# Side-chain changes in a minibinder against a DUF4262 protein

The binder covered an exposed strand edge on a DUF4262 domain-containing protein from Bacteroidota, together with the helices and loops on either side. Every structure and every effect on binding described here came from computational prediction, with no laboratory measurement.

Target sequence: MNFFYFDDPERKLDAWSRDMMDKHGWYVHFVPNDDNFPNHINYHTHGLPESFGHPDLQICFPLSTEVAHQILSCIIDQIKNGEHFEPNRRYEKKVGNNLSVEFIEAIEYNRKLLRVVFPNKDGNYEGEVFSAQFEYTGI

Starting binder, 63 residues: MSKFSFFLEYNDKLFAVTIDKDTYTLRIEYIDDDDDDWEREVKIKKGNFQKSLLKLLKEFINR

Modelled complex:
Amino acid sequence: MNFFYFDDPERKLDAWSRDMMDKHGWYVHFVPNDDNFPNHINYHTHGLPESFGHPDLQICFPLSTEVAHQILSCIIDQIKNGEHFEPNRRYEKKVGNNLSVEFIEAIEYNRKLLRVVFPNKDGNYEGEVFSAQFEYTGI
Amino acid sequence: MSKFSFFLEYNDKLFAVTIDKDTYTLRIEYIDDDDDDWEREVKIKKGNFQKSLLKLLKEFINR
Repeated sequence: MNFFYFDDPERKLDAWSRDMMDKHGWYVHFVPNDDNFPNHINYHTHGLPESFGHPDLQICFPLSTEVAHQILSCIIDQIKNGEHFEPNRRYEKKVGNNLSVEFIEAIEYNRKLLRVVFPNKDGNYEGEVFSAQFEYTGI
Repeated sequence: MSKFSFFLEYNDKLFAVTIDKDTYTLRIEYIDDDDDDWEREVKIKKGNFQKSLLKLLKEFINR
């Protein structure tokens, strides 16, 4: 060896994210509201551009962590199989157990995300819809 | 998937969380500060993982 060098211990955050990227190629960042996980929840992915050539995804909808992760996993599995999701297009019954969704562009943490937006109980966006999902903006 | 991990930001603090529904295990680790080794692992019989997660987060904040 022609020189000495020091290997600093990897930070816990960087070690964790690297492990997730090594195992899965992506991970979820969950940002709940401070109390009881109310109407303004942010789930978003990291790693999809690097691993699969697709924008990272976001959900701003009051789902449990399990349900949100299941939906993101389902979408990502389709991405792995060649799907490239576009904003402002309806995707009929292609997500989860026949869930129809659309996507919109969002900007969070100085990067573009593709936000999954959910229809109302009737499966459309014309009536009562959870409007907060369209209004969410991170800091 | 019955076991998954995610990165959680709560009250400007960063955590690694693992939920395992097959073993009913919730694990949380504070990862924002390398010198603070706070972590918890709990079994949740027929429980709500969200409620237990929130309880542990509030325990951290109020320590």

In the starting model, the binder's first strand ran along target residues Y27 to P32, with binder F7 and E9 making backbone hydrogen bonds to target V28 and F30. On one side lay target K12, L13 and W16, and on the other, target T65, E66 and H69. Each design was made from, and compared with, the parent sequence, meaning the best one found up to that point.

## L8→V

The sequence containing L8→V was predicted to bind the target more tightly. Both side chains, in the binder's first strand, rested against target F30 and P32, but with valine present, binder L53 also reached F30. Valine suits strands, and its shorter side chain may have let the binder's helix settle closer. V8 was carried forward.

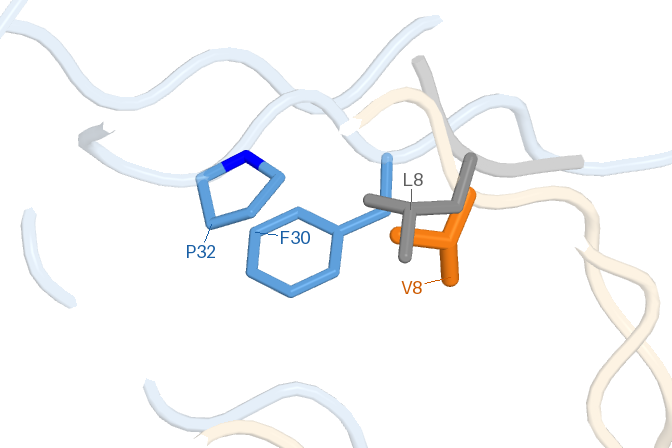
L8→V beside target F30 and P32, with the old side chain in gray, the new one in orange and target residues in blue. Dashes in these pictures mark polar contacts in a single prediction; the text goes by what most predictions agree on, which may be fewer bonds.

## F6→W/D33→Y

The predicted outcome for F6→W/D33→Y, against the parent sequence, was a large loss. Binder F6 had lain against target V28, F30 and T65, while loop residue D33 only grazed target K12. The variant could not be placed reliably on the target. Tryptophan may have been too bulky beside the paired strands, but neither change was tested alone.

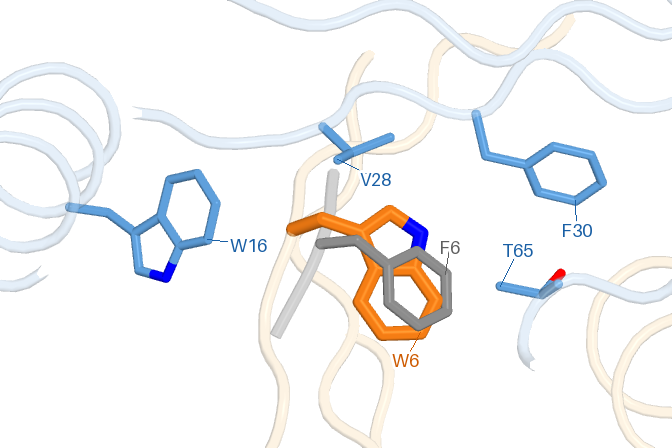
F6→W with target W16, V28, F30 and T65.

## I31→E

Bottom line on I31→E: much poorer predicted binding. The isoleucine, in a binder loop, had covered target K12, L13 and W16. Glutamate kept only K12, adding a hydrogen bond to its backbone, and binder D34 and D36 lost their hold on target R11 and K12. Binder D33 also came near the like-charged target D8. A charge probably made a poor substitute for nonpolar cover over L13 and W16.

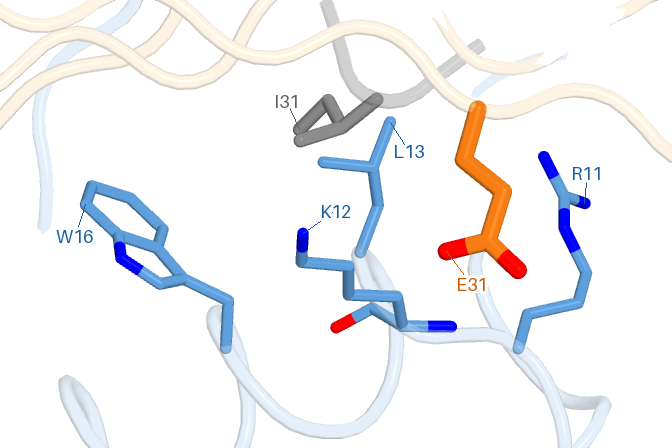
I31→E with target R11, K12, L13 and W16.

## I19→F

The computed binding call for I19→F was a large loss. In the binder's second strand, isoleucine had just brushed target T65. Phenylalanine brushed E66 instead, and binder F49 gained contact with T65. These small shifts did not explain so large an effect.

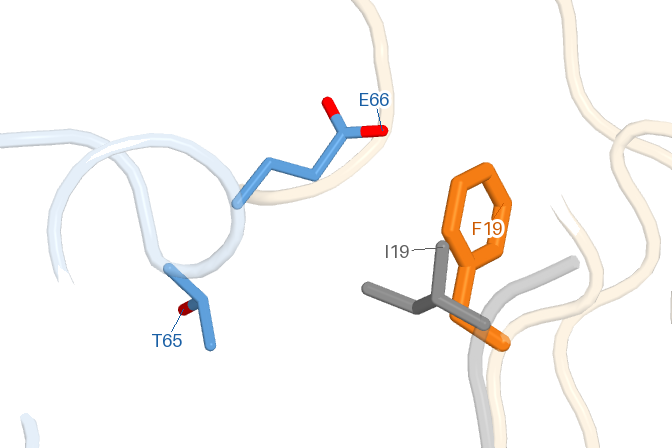
I19→F near target T65 and E66.

## I19→H

The I19→H variant was modelled as a weaker binder than the parent sequence. Histidine leaned on target E66, making more contact than isoleucine had with T65. Since both rings fared badly, position 19 may have needed a branched aliphatic side chain to support the binder's own sheet.

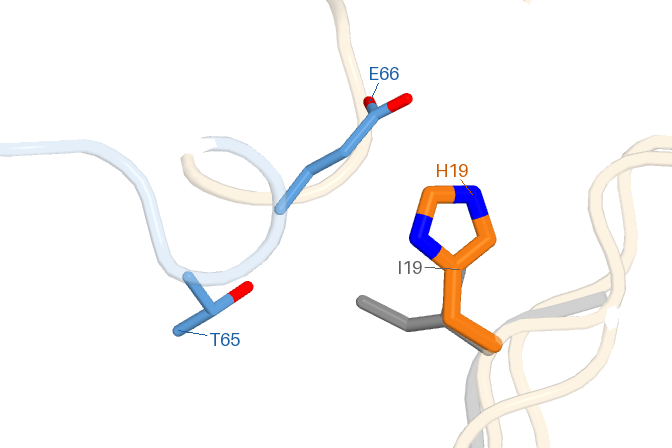
I19→H near target T65 and E66.

## M1→D

With M1→D introduced, predicted binding stayed about the same. The binder's terminal methionine had only skimmed target H69 and S73, and aspartate found no lasting partner, so there was apparently little to lose. M1 was kept.

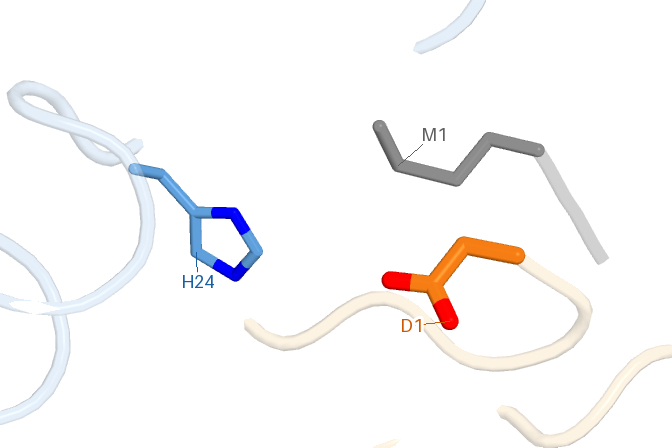
M1→D near target H24, with the old binder laid onto the new pose.

## Y30→A

The sequence containing Y30→A was predicted to bind about as tightly as the parent sequence. Either residue, in the binder's third strand, made only glancing contact with target K12. Binder D34 let go of target R11 and K12, while binder D33 took over the hydrogen bond to the K12 backbone, perhaps compensating. The change was not adopted.

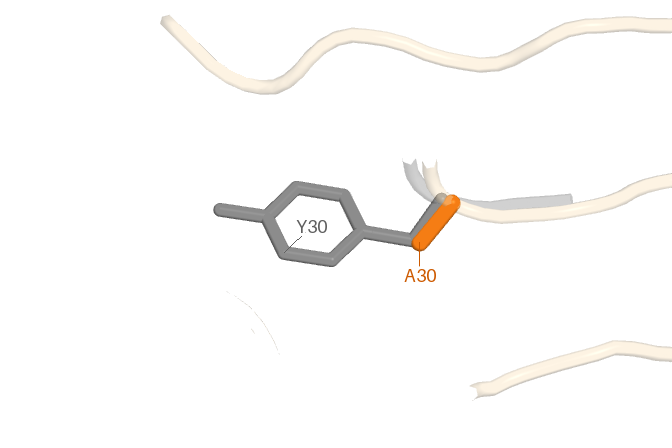
Y30→A, with no target residue close enough to be drawn.

## S5→M/I31→W

The modelled outcome for S5→M/I31→W was a large loss. In the binder's first strand, methionine kept serine's contact with target M20 and added W16. Tryptophan at 31 held target K12 and L13 but traded W16 for P9. As with I31→E, binder D34 and D36 lost their contacts with target R11 and K12. That repetition suggested isoleucine helped position the loop, although a contribution from S5→M could not be excluded.

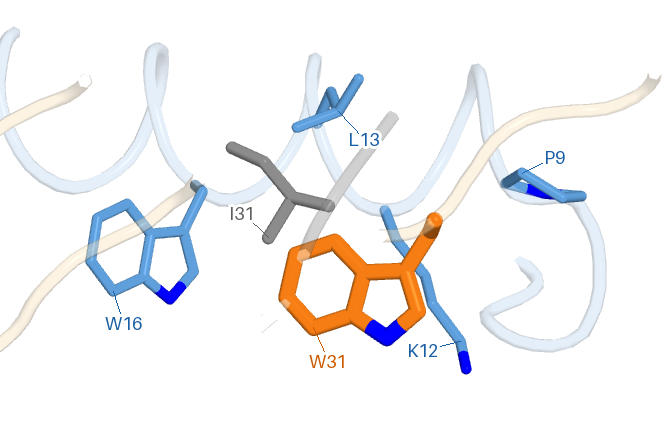
I31→W with target P9, K12, L13 and W16.

## F4→N

Bottom line on F4→N: far poorer predicted binding. Near the start of the binder's first strand, phenylalanine had rested on target E66 and H69. With asparagine, no dependable binding pose emerged. The small polar side chain probably could not replace the ring's broad contact with this target helix.

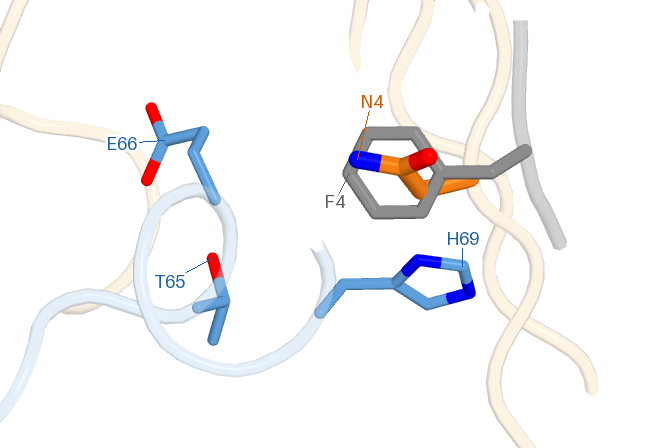
F4→N with target T65, E66 and H69.

## F4→R/L14→M

The predicted call for F4→R/L14→M was a large loss. Binder L14, in the second strand, had only grazed target M1 and L13, whereas F4 had covered E66 and H69. Arginine might in principle pair with E66, but the complex could not be modelled with confidence. Given the asparagine result, removing the ring was the likelier cause, though L14→M was never tried alone.

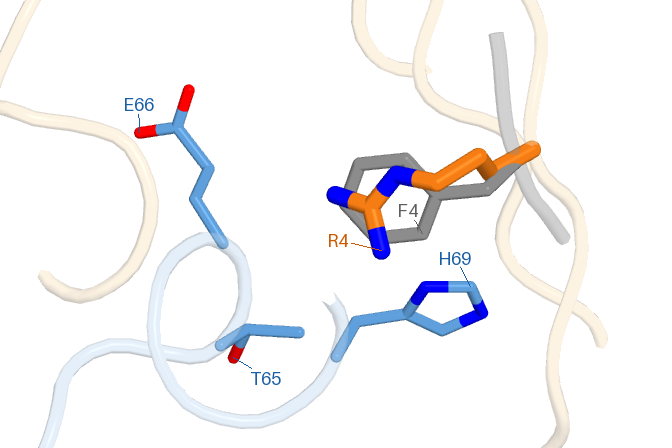
F4→R with target T65, E66 and H69, the variant laid onto the earlier design's pose.

## F6→L/F7→L

The F6→L/F7→L variant was predicted to be a stronger binder than the parent sequence. Binder L6 kept target V28 and T65 but gave up F30. Binder L7 gave up target L13 while keeping W16, Y27, H29 and the backbone hydrogen bonds to V28 and F30.

Elsewhere, binder L14 settled onto target L13, binder I19 onto T65, and binder Q50 formed a hydrogen bond to Y43. Slimmer nonpolar side chains may have let the surrounding binder move closer, though neither leucine could be credited alone. Both were carried forward.

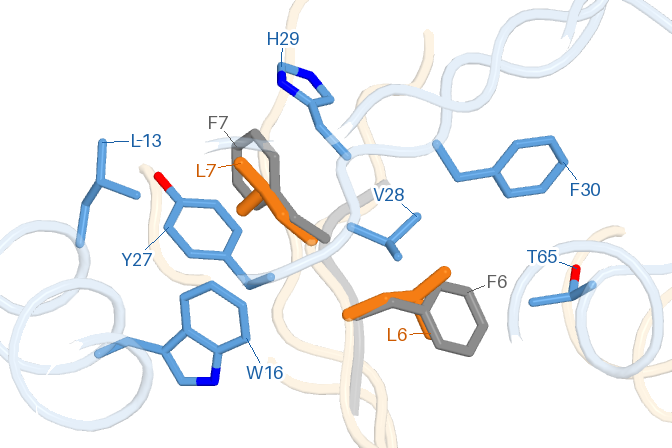
F6→L/F7→L with target L13, W16, Y27, V28, H29, F30 and T65.

## D33→E

When D33→E was introduced, computed binding hardly moved. The longer acid, like the shorter one, stayed at the margin of target K12, so this binder loop position gained nothing from extra reach. D33 remained.

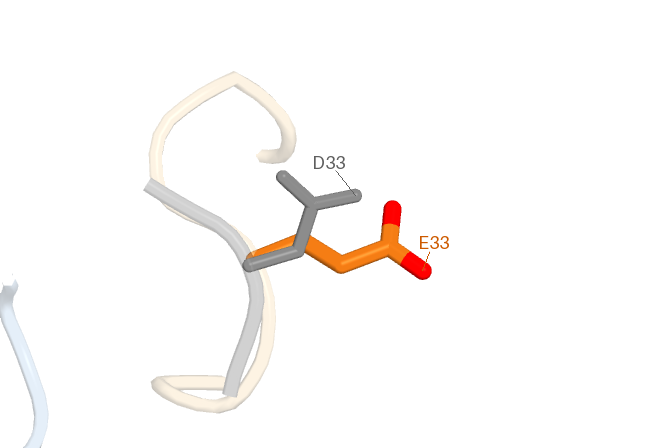
D33→E, with no target residue near enough to be drawn.

## L7→M

The sequence containing L7→M bound with essentially unchanged predicted tightness. Methionine reproduced leucine's contacts with target W16, Y27 and H29, and the strand pairing held. The site seemed to accept either medium-sized nonpolar side chain, and L7 was retained.

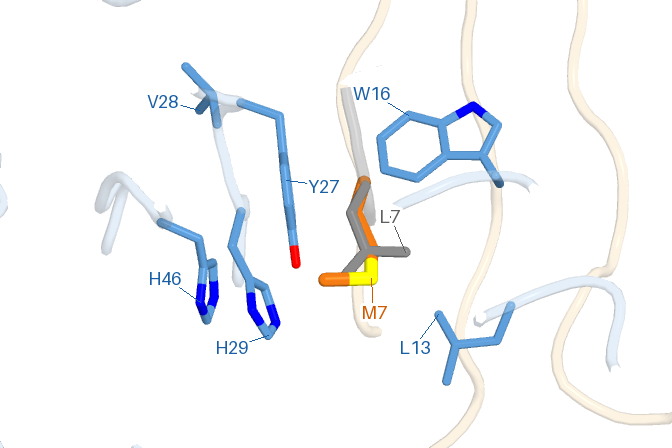
L7→M with target L13, W16, Y27, V28, H29 and H46.

## E9→R

The predicted outcome for E9→R was a wash. Arginine, in the binder's first strand, lost glutamate's hydrogen bond to target H29 and its contact with V31, but still lay against H29 and kept the backbone bond to F30. Binder L7 gained target L13 as binder L54 lost P32. Tolerance of a charge reversal suggested that the backbone mattered more than the side chain here. E9 stayed.

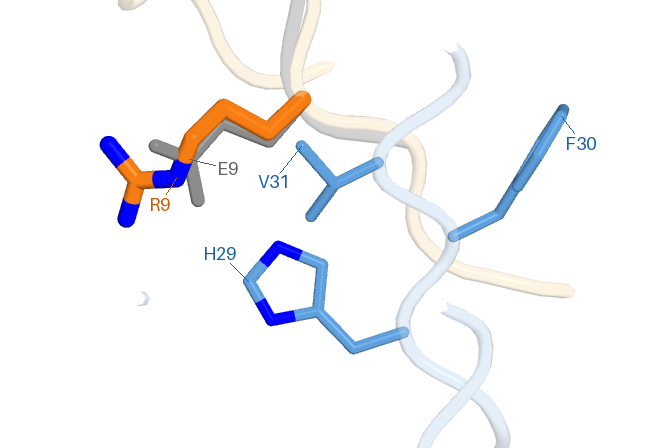
E9→R with target H29, F30 and V31.

## L7→R

Bottom line on L7→R: poorer modelled binding. Arginine kept leucine's contacts and added a salt bridge to target D14 and hydrogen bonds to S17 and H29. However, binder S5, L14 and I31 lost contact with target M20, L13 and K12, respectively. The new bonds probably failed to repay the disturbed packing and the cost of burying a charge beside W16 and Y27.

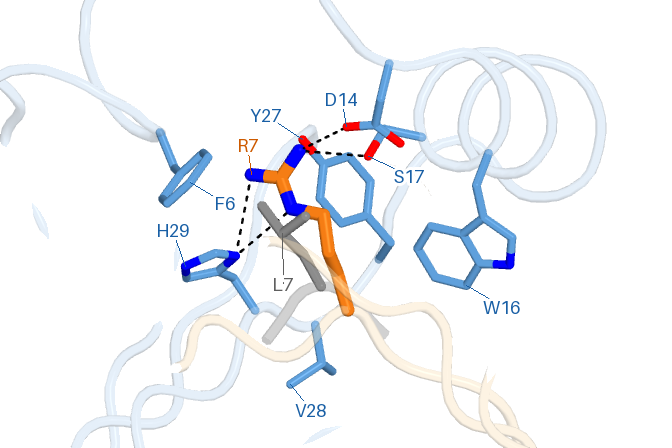
L7→R with target F6, D14, W16, S17, Y27, V28 and H29.

## S5→R/L7→A

The computed call for S5→R/L7→A was a loss. Binder R5 stayed on target M20 and added a salt bridge to D19. Binder A7 kept W16 and the backbone pairing but no longer reached Y27 or H29. An underfilled site at position 7 was a plausible cause, although the two changes were not separated.

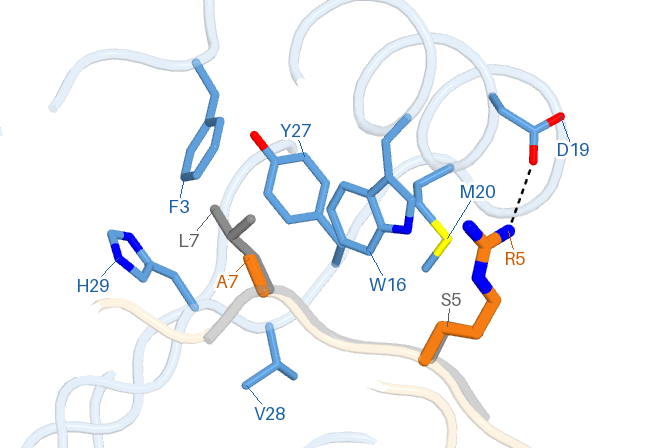
S5→R/L7→A with target F3, W16, D19, M20, Y27, V28 and H29.

## Q50→L

The Q50→L variant, set against the parent sequence, was a stronger binder in the prediction. Glutamine, on the binder's helix, had touched target F30 and S64 and made hydrogen bonds to Y43 and T65. Leucine kept the F30 and S64 contacts without those bonds, and binder K21 gained contact with target E66. Burying a nonpolar group beside F30 was probably worth more than bonds that glutamine could also make with water. L50 was carried forward.

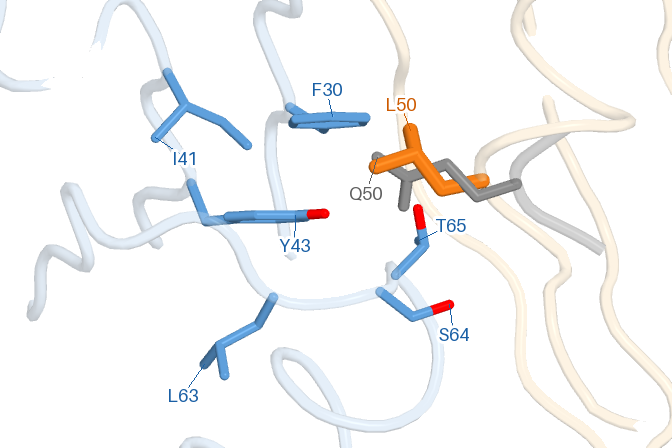
Q50→L with target F30, I41, Y43, L63, S64 and T65.

## S5→A

With S5→A in the binder, expected binding stayed about level. Alanine touched target M20 as serine had, and binder L6 picked up F30. The hydroxyl appeared dispensable, but removing it brought no benefit, so S5 was kept.

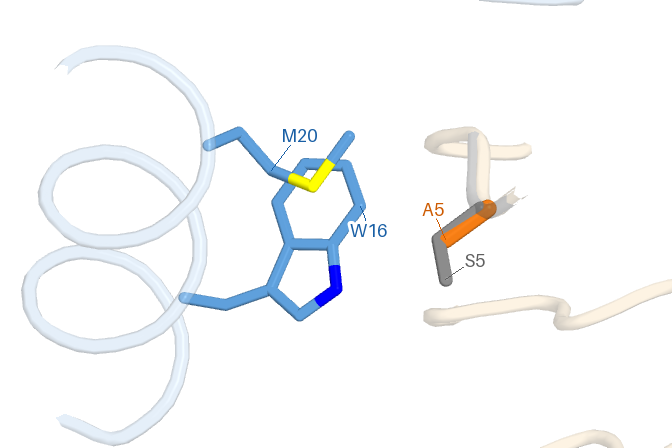
S5→A with target W16 and M20.

## N48→S

The sequence containing N48→S was predicted to bind about as tightly as the parent sequence. Asparagine, in the loop before the binder's helix, had no stable target partner, and serine only brushed target S64. New contacts from binder Y10 and N11 to target N33 made no evident difference, and the change was not adopted.

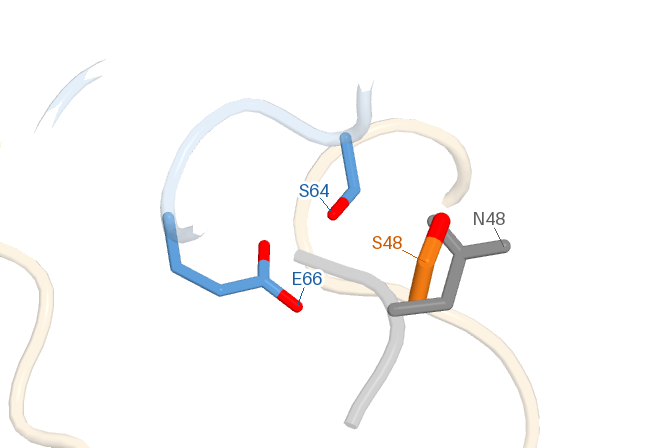
N48→S near target S64 and E66.

## The best design and what the target favored

The best design combined F6→L/F7→L/L8→V/Q50→L. It was predicted to bind far better than the starting binder, with a confidently modelled interface.

Final binder: MSKFSLLVEYNDKLFAVTIDKDTYTLRIEYIDDDDDDWEREVKIKKGNFLKSLLKLLKEFINR

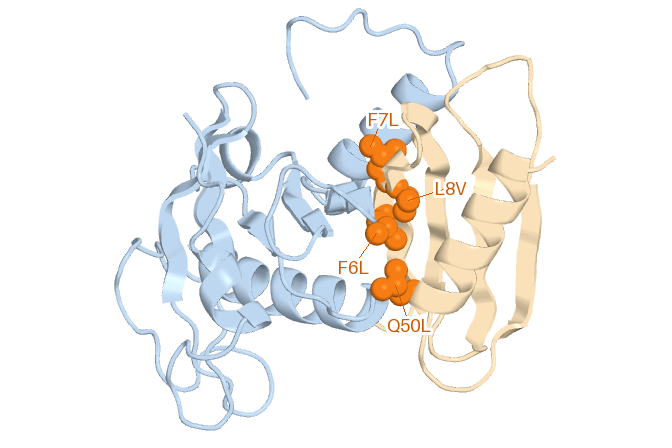
The final complex, with the target in pale blue, the binder in pale orange and the side chains that differ from the start as orange spheres.

The predictions favored a binder strand paired through the backbone of positions 7 and 9 to target V28 and F30, lined with modestly sized nonpolar side chains. That meant leucine at 6 against target V28 and T65, leucine or methionine at 7 against W16, Y27 and H29, and valine at 8 against F30 and P32. Leucine at 50, alongside binder L53 and L54, extended the nonpolar cover over F30 and P32.

At the flanks, they favored phenylalanine at 4 over target E66 and H69, isoleucine at 19 beside T65, and isoleucine at 31 over K12, L13 and W16, with the binder's acidic loop meeting R11 and K12. Binder positions 1, 9, 30, 33 and 48 each tolerated a substitution, and position 5 accepted alanine.

The predictions argued against polar replacements at 4, charges at 7 or 31, and rings at 19. Tryptophan at 6 or 31 and alanine at 7 were also suspect, though each was seen only alongside another change. Across this surface, well-fitted nonpolar contact generally did more for predicted binding than added hydrogen bonds or salt bridges.